# Side-chain choices in a nanobody against phosphoribosylpyrophosphate synthetase

The target was phosphoribosylpyrophosphate synthetase from Bacteroidota.

Target sequence: MKYYDTLIEAINALKLKGFTQDFNVKEDTIYCPVLKMNYKPKEFEIVEKHRFEGMSSVDDNSILYAISTKSGVKGLLVDSYGIYSSVSKEMLDKLK

Starting nanobody: AVQLQASGGGFVQPGGSLRLSCAASGFTSGILGRGWFRQAPGKEREFVSAISLIDGSTYYADSVKGRFTISRDNSKNTVYLQMNSLRAEDTATYYCAATNVVTVAGLSEDSVNYWGQGTQVTVSS

This is the structural model for those sequences.
Amino acid sequence: MKYYDTLIEAINALKLKGFTQDFNVKEDTIYCPVLKMNYKPKEFEIVEKHRFEGMSSVDDNSILYAISTKSGVKGLLVDSYGIYSSVSKEMLDKLK
Amino acid sequence: AVQLQASGGGFVQPGGSLRLSCAASGFTSGILGRGWFRQAPGKEREFVSAISLIDGSTYYADSVKGRFTISRDNSKNTVYLQMNSLRAEDTATYYCAATNVVTVAGLSEDSVNYWGQGTQVTVSS
Repeated sequence: MKYYDTLIEAINALKLKGFTQDFNVKEDTIYCPVLKMNYKPKEFEIVEKHRFEGMSSVDDNSILYAISTKSGVKGLLVDSYGIYSSVSKEMLDKLK
Repeated sequence: AVQLQASGGGFVQPGGSLRLSCAASGFTSGILGRGWFRQAPGKEREFVSAISLIDGSTYYADSVKGRFTISRDNSKNTVYLQMNSLRAEDTATYYCAATNVVTVAGLSEDSVNYWGQGTQVTVSS
């Protein structure tokens, strides 16, 4: 099990492992702005999941997902707990 | 949720200066970048400037380079846009933005997670 003290530390370490793309949640998919590609829950895997409960800073109440898509795209998704209120049940179950 | 409050807009003569502020409140964890967009009447909203909260790197649209400076005050969770040498074409509603994506160079609208309400900047003689 990998451990990181802060969100920023984890981001930097995962980028060195090749998770260099960005993902955002859009409706019931994750979206890569650089590639302009959407991936449905069955089209990606969560490789690592890290939760941060720091003070009221960038680290507080954040979840970092390292994601690999079936097409071989590796990237990061950061959530500040807002995602759970706006996604479908399938996406929620995937990200839980 | 995150709320972004933009302020500091107003009426100014060409060549003048304004400083916009964007305060963030609520759950701001996971925000990795902050920035500014603007929209003039009849035009699409366009990128102005962004700052990375990861390493402090700053980015500017070509039309504002050398005239605008983005900065931050982490203790107040506030981002600023210092606008100098203002021109009539800078007239627009300015929107602050926050993003959960790591890369903020050339930040696109579809990478923005949270928008503030706009503040009007009017540059006219």

Every structure and outcome here was computed, and none rests on a binding measurement.

## The CDR1 and CDR3 contacts

Round 1 changed the binder's leucine 32 to tyrosine (numbering is sequential along each chain). This CDR1 leucine rested against the target's Ile11. Predicted binding was weaker, so the starting design remained the template, meaning the best design so far and the basis for the next mutation. The variant could not be placed reliably on the target. A larger ring with a polar tip may have been a poor match for this aliphatic surface.

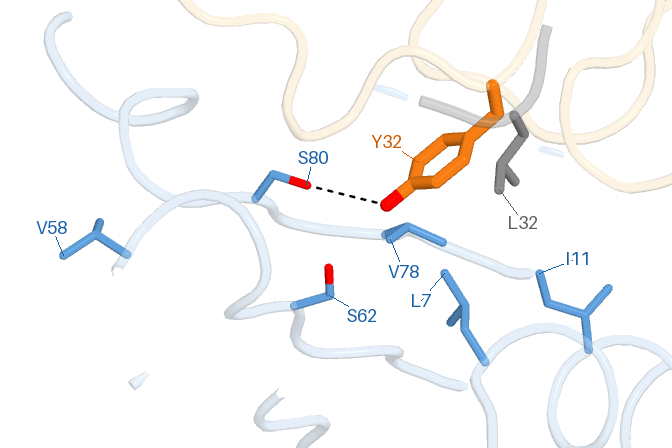
Leucine 32 to tyrosine, with the old side chain in gray, the new one in orange and target residues, including Leu7, Ile11 and Val78, in blue. In every panel, a dashed line is a polar contact in that particular model; the text follows the consensus of the predictions, so the two can differ.

In round 2, asparagine 113 to leucine replaced a CDR3 residue that hydrogen-bonded to the target's Asn24. The mutation was predicted to impair binding and was dropped. No trustworthy pose emerged, but a leucine side chain cannot form hydrogen bonds, so loss of the amide pairing was a likely cause.

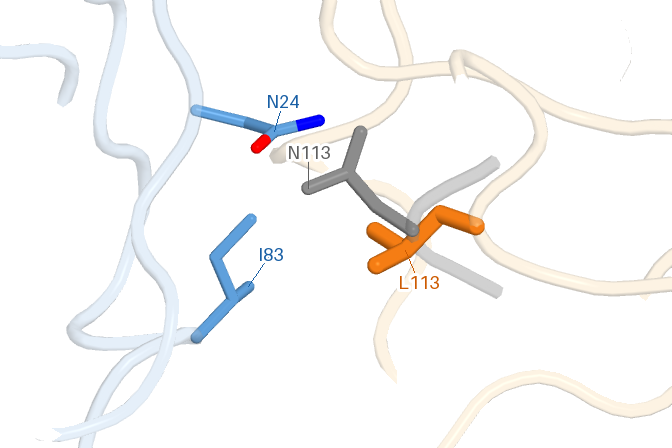
Asparagine 113 to leucine, beside target Asn24 and Ile83.

Round 3 took serine 29 to asparagine in CDR1, where the serine touched target Asp60 and hydrogen-bonded to its backbone. The change was predicted to be tolerated, with no advantage, and the template kept serine. Asn29 made the same contacts, as a small polar residue plausibly could. Elsewhere, binder Phe27 met target Tyr81, while the binder's Gly30, Leu32 and Asn100 lost interactions with the target's Ser62, Ile11 and Val78, respectively.

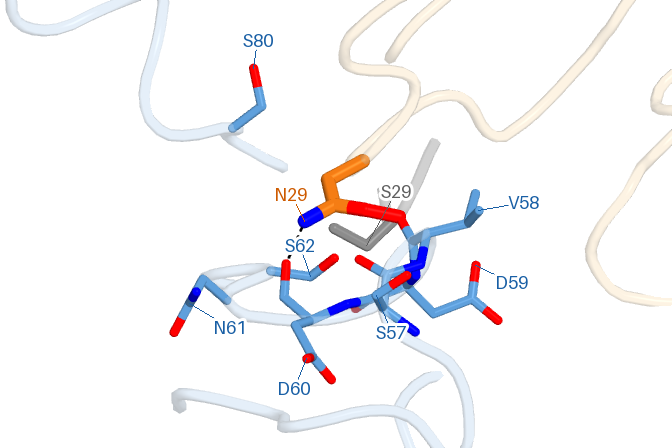
Serine 29 to asparagine, with target residues Ser57 through Ser62.

Round 4 changed valine 102 to methionine in CDR3. The valine lay against target Ile11, and its backbone hydrogen-bonded to target Asp22. Predicted binding was stronger, and Met102 entered the template. It preserved both interactions and also packed against the target's Lys15, Asp22 and Leu76, suggesting that a long, flexible, nonpolar chain filled space valine could not reach. In CDR1, Thr28 and Ser29 gained hydrogen bonds to target Asp60, while Gly30 lost its bond to target Ser62.

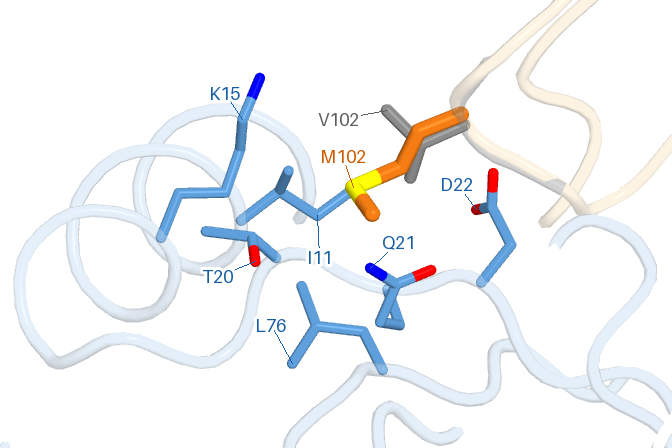
Valine 102 to methionine, among target Ile11, Lys15, Asp22 and Leu76.

Round 5 combined glycine 30 to methionine with asparagine 100 to glutamate. The glycine only grazed target Leu7, Ser62 and Val78, and the asparagine hydrogen-bonded to the backbone of that valine. The pair brought a large predicted loss and was discarded. The modelled complex was too uncertain to read. Methionine may have crowded the site, and glutamate cannot donate a hydrogen bond as an amide does, but the two effects could not be separated.

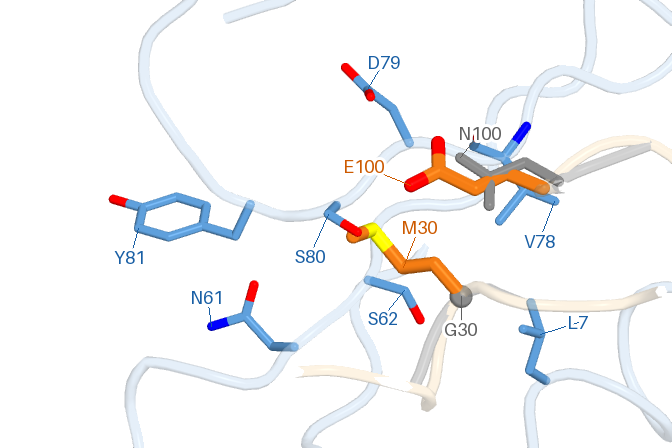
Glycine 30 to methionine and asparagine 100 to glutamate, laid onto the template's pose near target Leu7, Ser62 and Val78.

Round 6 changed only glycine 30 to arginine, at the same lightly touching position. Predicted binding was much weaker, and glycine stayed. Again there was no dependable pose, but this time position 30 alone was responsible. It probably had little room for a long side chain, or the loop needed the backbone freedom of glycine.

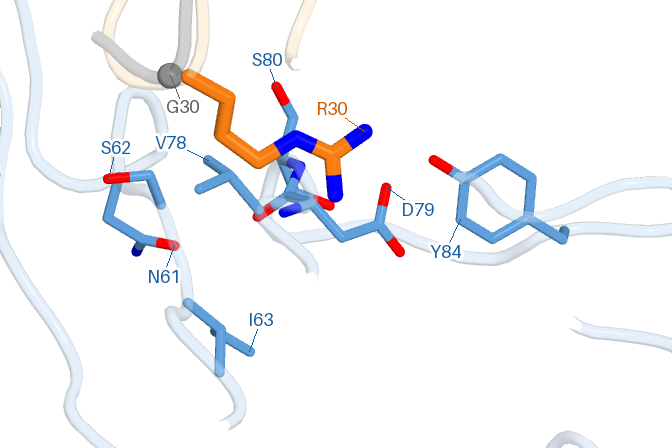
Glycine 30 to arginine, superimposed on the template's pose beside target Ser62, Val78, Asp79 and Ser80.

In round 7, the mutation was threonine 103 to asparagine. This CDR3 threonine hydrogen-bonded to target Asp22 through both its backbone and its side chain. The change was predicted to be advantageous, and Asn103 joined Met102 in the template. Only the backbone bond remained, so the hydroxyl appeared dispensable, but the contacts did not explain the gain.

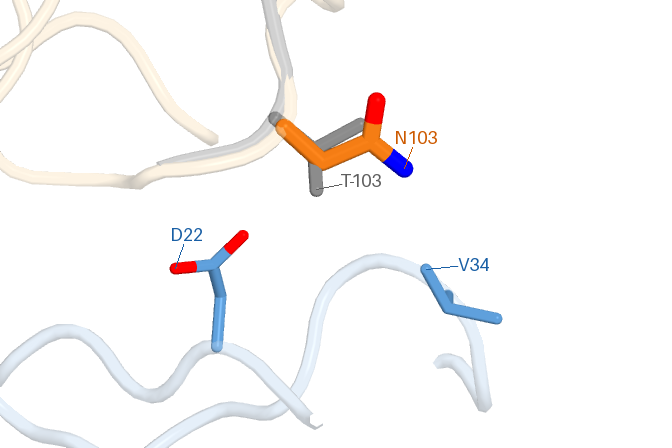
Threonine 103 to asparagine, with target Asp22 and Val34.

## The target's Ile8 helix and Asn24 strand

Round 8 changed isoleucine 54 to serine, at a CDR2 position that leaned on the target's helical Ile8. The result was a predicted loss, and isoleucine was retained. Ser54 hardly reached that partner, probably because a short polar side chain could not cover the hydrophobic patch.

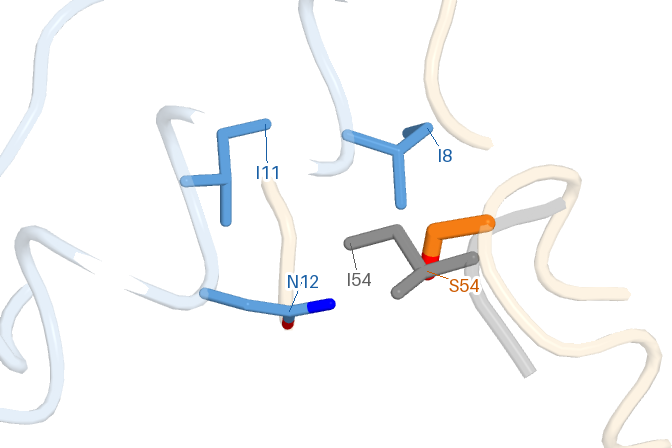
Isoleucine 54 to serine, facing target Ile8, Ile11 and Asn12.

Round 9 took serine 111 to aspartate in CDR3, where the serine's backbone hydrogen-bonded to target Asn24. This was predicted to be damaging and was not kept. Asp111 held the backbone bond and added contact with target Pro33. However, binder Asp110 lost its hydrogen bond to target Tyr31, and contact with target Ile11 passed from the binder's Met102 to its Ile54. Adjacent negative charges may have unsettled the loop.

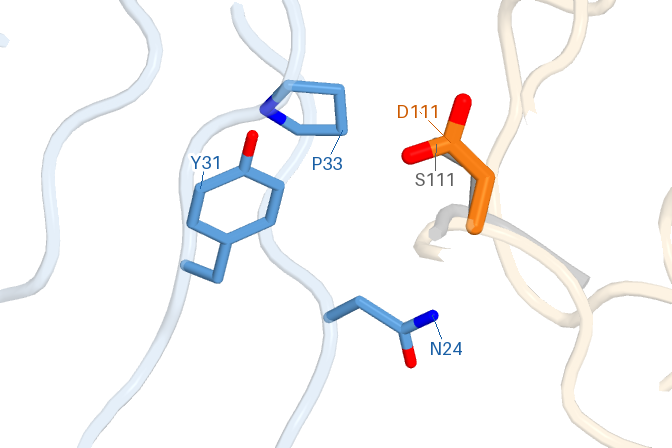
Serine 111 to aspartate, near target Asn24, Tyr31 and Pro33.

## CDR1 and the target's Asp60 loop

Round 10 changed serine 29 to lysine. In the template, the serine now hydrogen-bonded to target Asp60 through both backbone and hydroxyl. Predicted binding weakened, leaving the template unchanged. Lys29 touched the aspartate without forming a salt bridge. Binder Thr28 also lost its bond to that residue, and binder Asn100 lost its hold on target Val78. Close hydrogen-bond geometry seemed to matter more here than an opposite charge.

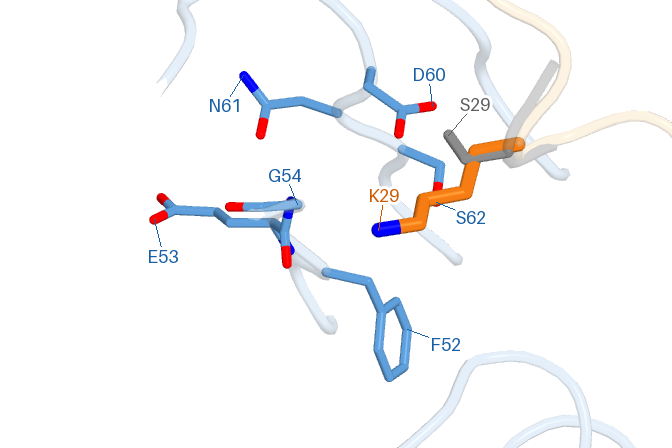
Serine 29 to lysine, with target Glu53, Asp60 and Ser62.

Round 11 changed glycine 26 to leucine, at a spot that just brushed target Ser56 and Asp60. The mutation was predicted to impair binding and was set aside. Leu26 found no lasting partner. The binder's Phe27 left target Asp59, and the backbones of its Thr28 and Ser29 lost their bonds to target Asp60, although the serine gained one to that residue's backbone. Replacing glycine probably altered the shape of CDR1.

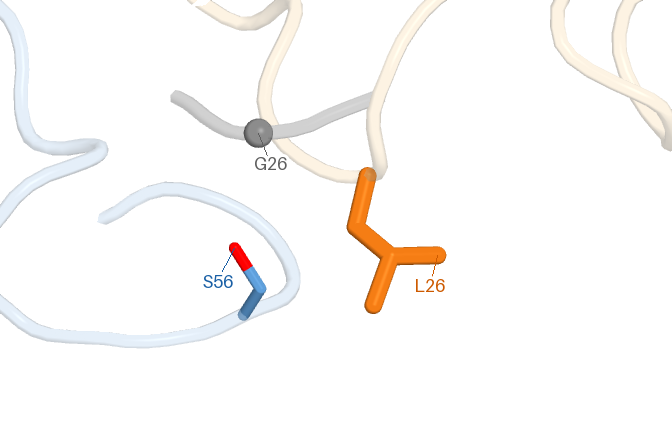
Glycine 26 to leucine near target Ser56, with the old binder laid onto the new pose.

In round 12, serine 29 to glutamate again replaced the hydroxyl bonded to target Asp60. There was a predicted loss, so serine stayed. Glu29 made only glancing contact with target Leu7, Gly54 and Ser62. Binder Phe27 shifted from the target's Asp59 to its Gly54 and Asn61, while binder Thr28 and Leu32 lost interactions with target Asp60 and Val78, respectively. Charge repulsion may have contributed, but the lysine result suggested that length was also a problem.

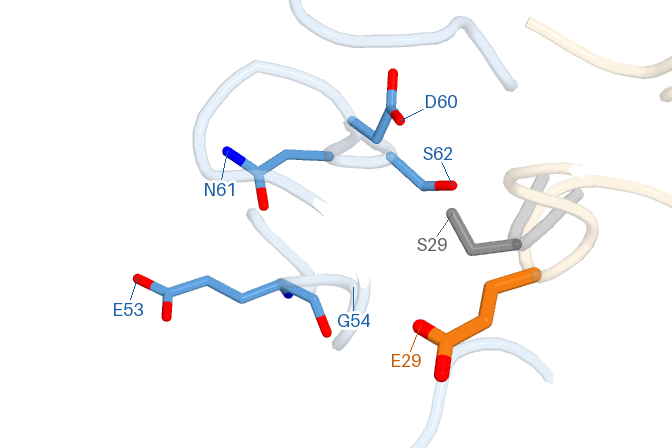
Serine 29 to glutamate, beside target Gly54, Asp60 and Ser62.

## CDR2 and the loops on either side

Round 13 paired leucine 53 to phenylalanine with valine 101 to asparagine. The CDR2 leucine scarcely touched target Ile8, while the CDR3 valine sat against target Asp22 and Asn24. Together they were predicted to improve binding, and both entered the template.

Phe53 remained peripheral, whereas Asn101 kept the contact with target Asp22 and hydrogen-bonded to target Asn24. Binder Met102 moved its packing from the target's Asp22 to its Thr20 and Gln21. Binder Ser29 gained a bond to the backbone of target Asp60, and binder Asp110 lost one to target Lys26. An amide plausibly suited this polar strand better than valine, though neither mutation was tried alone.

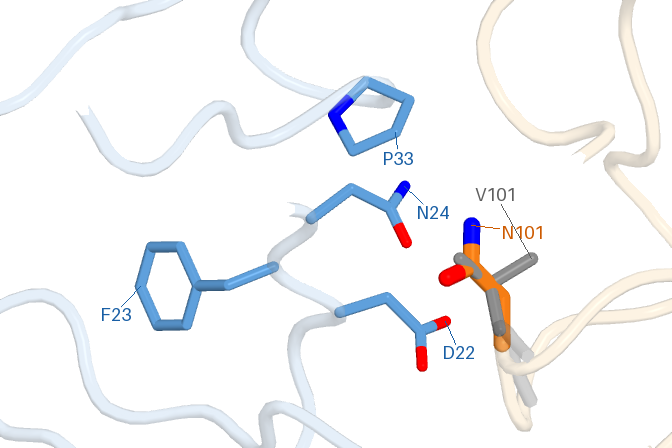
Valine 101 to asparagine, alongside target Asp22, Phe23 and Asn24.

Round 14 changed serine 29 to phenylalanine and returned phenylalanine 53 to leucine. The serine bonded to both the side chain and backbone of target Asp60, while Phe53 only skimmed target Ile8. Predicted binding fell sharply, and neither mutation was kept. The variant had no reliable placement. A bulky ring disrupting the CDR1 hydrogen bonds would fit the earlier results at position 29, but the reversion may have contributed.

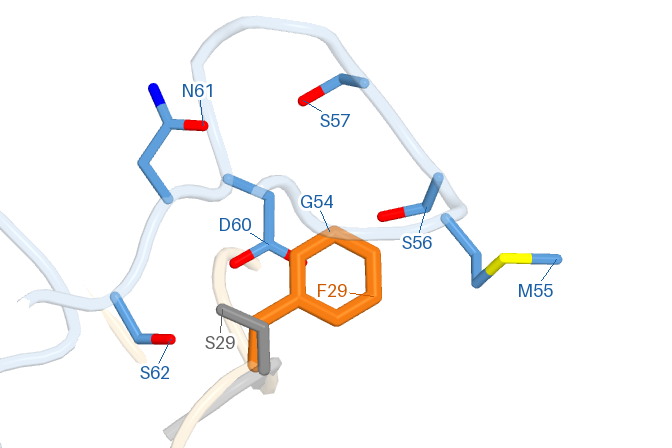
Serine 29 to phenylalanine, laid onto the template's pose near target Gly54, Asp60 and Ser62.

Round 15 combined asparagine 101 to glycine with methionine 102 to phenylalanine. The asparagine touched target Asp22 and bonded to target Asn24, and the methionine lay against target Lys15, Thr20, Gln21 and Leu76. The combination was predicted to be damaging, and the template stood.

Phe102 kept those neighbours and the backbone bond to target Asp22, adding packing against that aspartate and target Ile11. Gly101 gave up nearly all contact, although the backbone of binder Asp110 picked up a bond to target Asn24. The missing amide, a looser loop or an awkward fit of the ring could each have outweighed the wider packing.

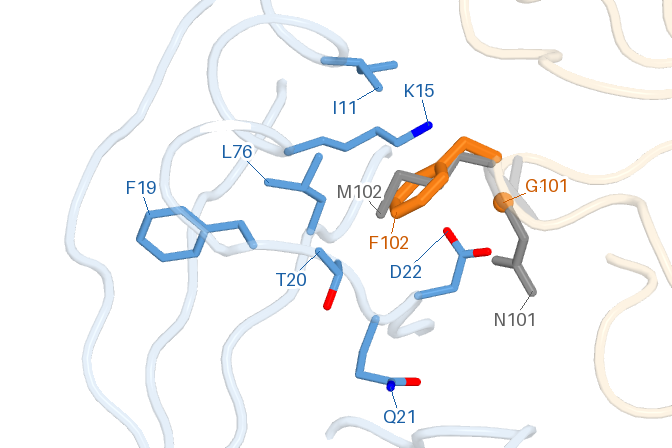
Asparagine 101 to glycine and methionine 102 to phenylalanine, with target Ile11, Lys15, Asp22 and Leu76.

Round 16 took isoleucine 54 to glutamine, at the contact with target Ile8. Predicted binding was about the same, and the template kept isoleucine. Gln54 still packed on that residue, presumably because its methylene groups supplied the reach serine lacked. Binder Leu32 lost contact with target Leu7, and binder Met102 traded target Gln21 for Asp22.

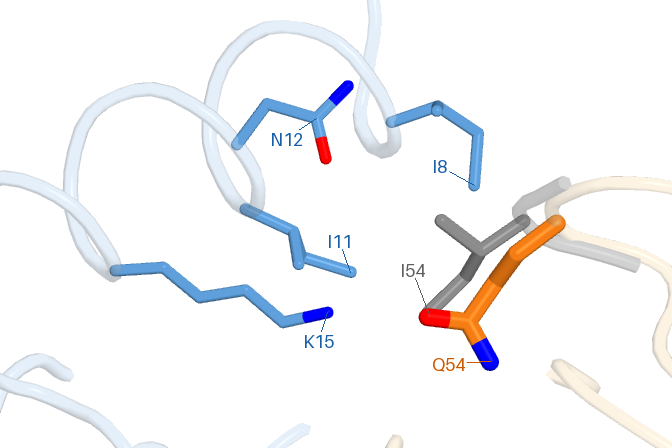
Isoleucine 54 to glutamine, facing target Ile8, Ile11, Asn12 and Lys15.

Round 17 changed isoleucine 31 to valine and phenylalanine 53 to tyrosine. The isoleucine had no persistent target contact, and the phenylalanine lay at the fringe of target Ile8. The pair was predicted to be tolerated but did not displace the template. Neither new residue engaged the target any further, which probably explained the neutral result. Binder Met102 again shifted from target Gln21 to Asp22.

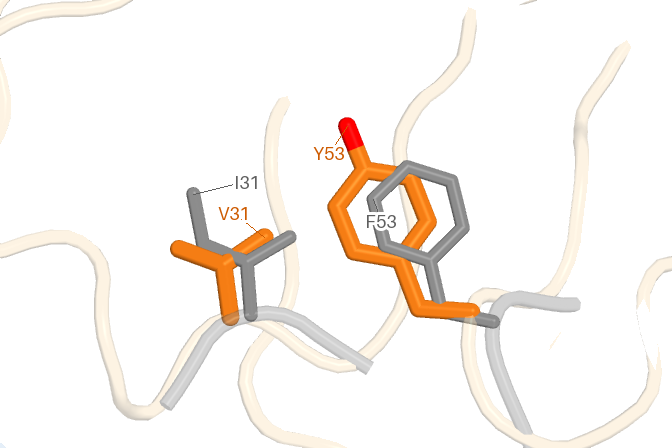
Isoleucine 31 to valine and phenylalanine 53 to tyrosine, with no target residue close enough to draw.

Round 18 changed glycine 30 to valine and methionine 102 back to valine. The glycine lightly touched target Leu7, Ser62 and Val78, and the methionine covered target Lys15, Thr20, Gln21 and Leu76. A predicted loss followed, and both mutations were dropped.

Val30 packed against target Ser62 and Val78 and made a backbone bond to target Ser80, but binder Thr28 and Ser29 lost bonds to target Asp60. Val102 kept its backbone bond while packing only on target Ile11 and Lys15. Binder Asn103 added bonds to target Thr20 and Asp22, and binder Asp110 met target Pro33. The shorter residue at 102 probably cost something, as round 4 suggested, and a displaced CDR1 may have too.

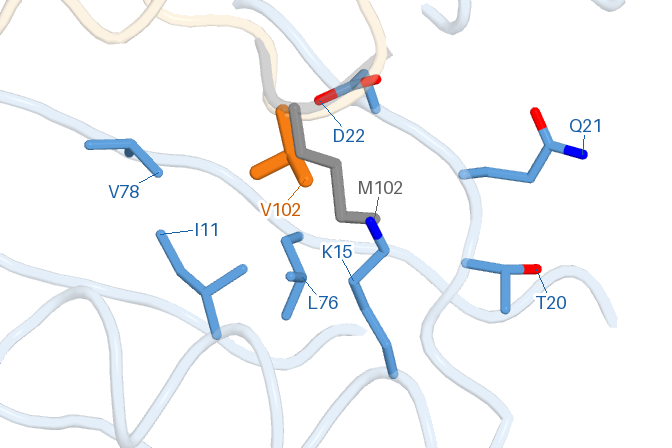
Methionine 102 to valine, among target Ile11, Lys15, Thr20 and Leu76.

Round 19 changed isoleucine 54 to tryptophan, again replacing the side chain that rested on target Ile8. Predicted binding was weaker, and isoleucine stayed. Trp54 spread across the target's Ile8, Ile11, Asn12 and Lys15, while binder Met102 exchanged target Gln21 for Asp22. The broader contact did not explain the loss, though the rigid ring may have fitted the helix less comfortably than a medium-sized chain.

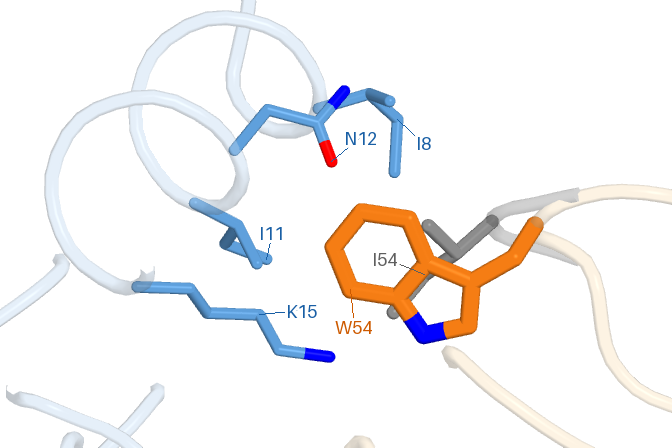
Isoleucine 54 to tryptophan, against target Ile8, Ile11, Asn12 and Lys15.

## The whole interface

The best design was the template from round 13, carrying leucine 53 to phenylalanine, valine 101 to asparagine, valine 102 to methionine and threonine 103 to asparagine. Its predicted binding was far stronger than that of the starting nanobody, and its interface was modelled with confidence.

Best design: AVQLQASGGGFVQPGGSLRLSCAASGFTSGILGRGWFRQAPGKEREFVSAISFIDGSTYYADSVKGRFTISRDNSKNTVYLQMNSLRAEDTATYYCAATNNMNVAGLSEDSVNYWGQGTQVTVSS

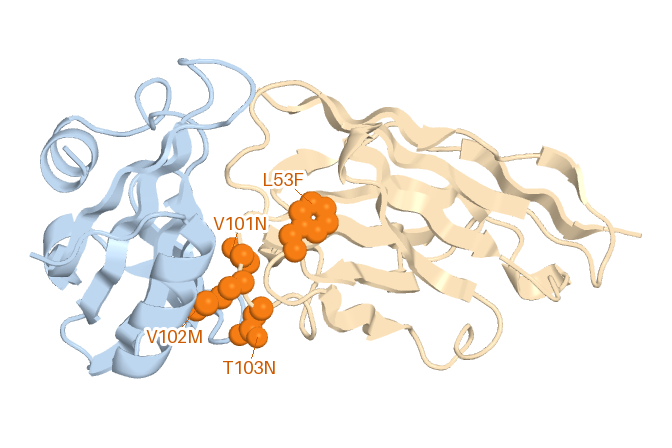
The whole complex, with the target in pale blue, the binder in pale orange and side chains that differ from the start as orange spheres.

In CDR3, the predictions favored a flexible hydrophobic residue surrounded by polar ones. Met102 reached toward target Lys15 and Leu76, while its backbone and that of Asn103 bonded to target Asp22. Asparagine was preferred to threonine at 103 and to leucine at 113. The binder's Asn101 and Asn113 paired with target Asn24, its Asn100 with the backbone of target Val78, and its Asp110 with target Tyr31 and, through a salt bridge, Lys36. Support for Asn101 came only from paired mutations.

In CDR1, the predictions favored a compact loop holding Phe27, Thr28 and Ser29 against target Asp60, with a small polar residue at 29, glycines at 26 and 30, and Leu32 on target Leu7 and Ile11. In CDR2, they favored a medium-sized chain at 54, isoleucine or glutamine, over target Ile8. Binder positions 31 and 53 accepted conservative changes.

The binder choices to avoid, on these predictions, were long or bulky residues at 26, 29 and 30, tyrosine at 32, either size extreme at 54, and aspartate at 111. Added contact alone was a poor guide, especially when it came at the expense of existing hydrogen bonds.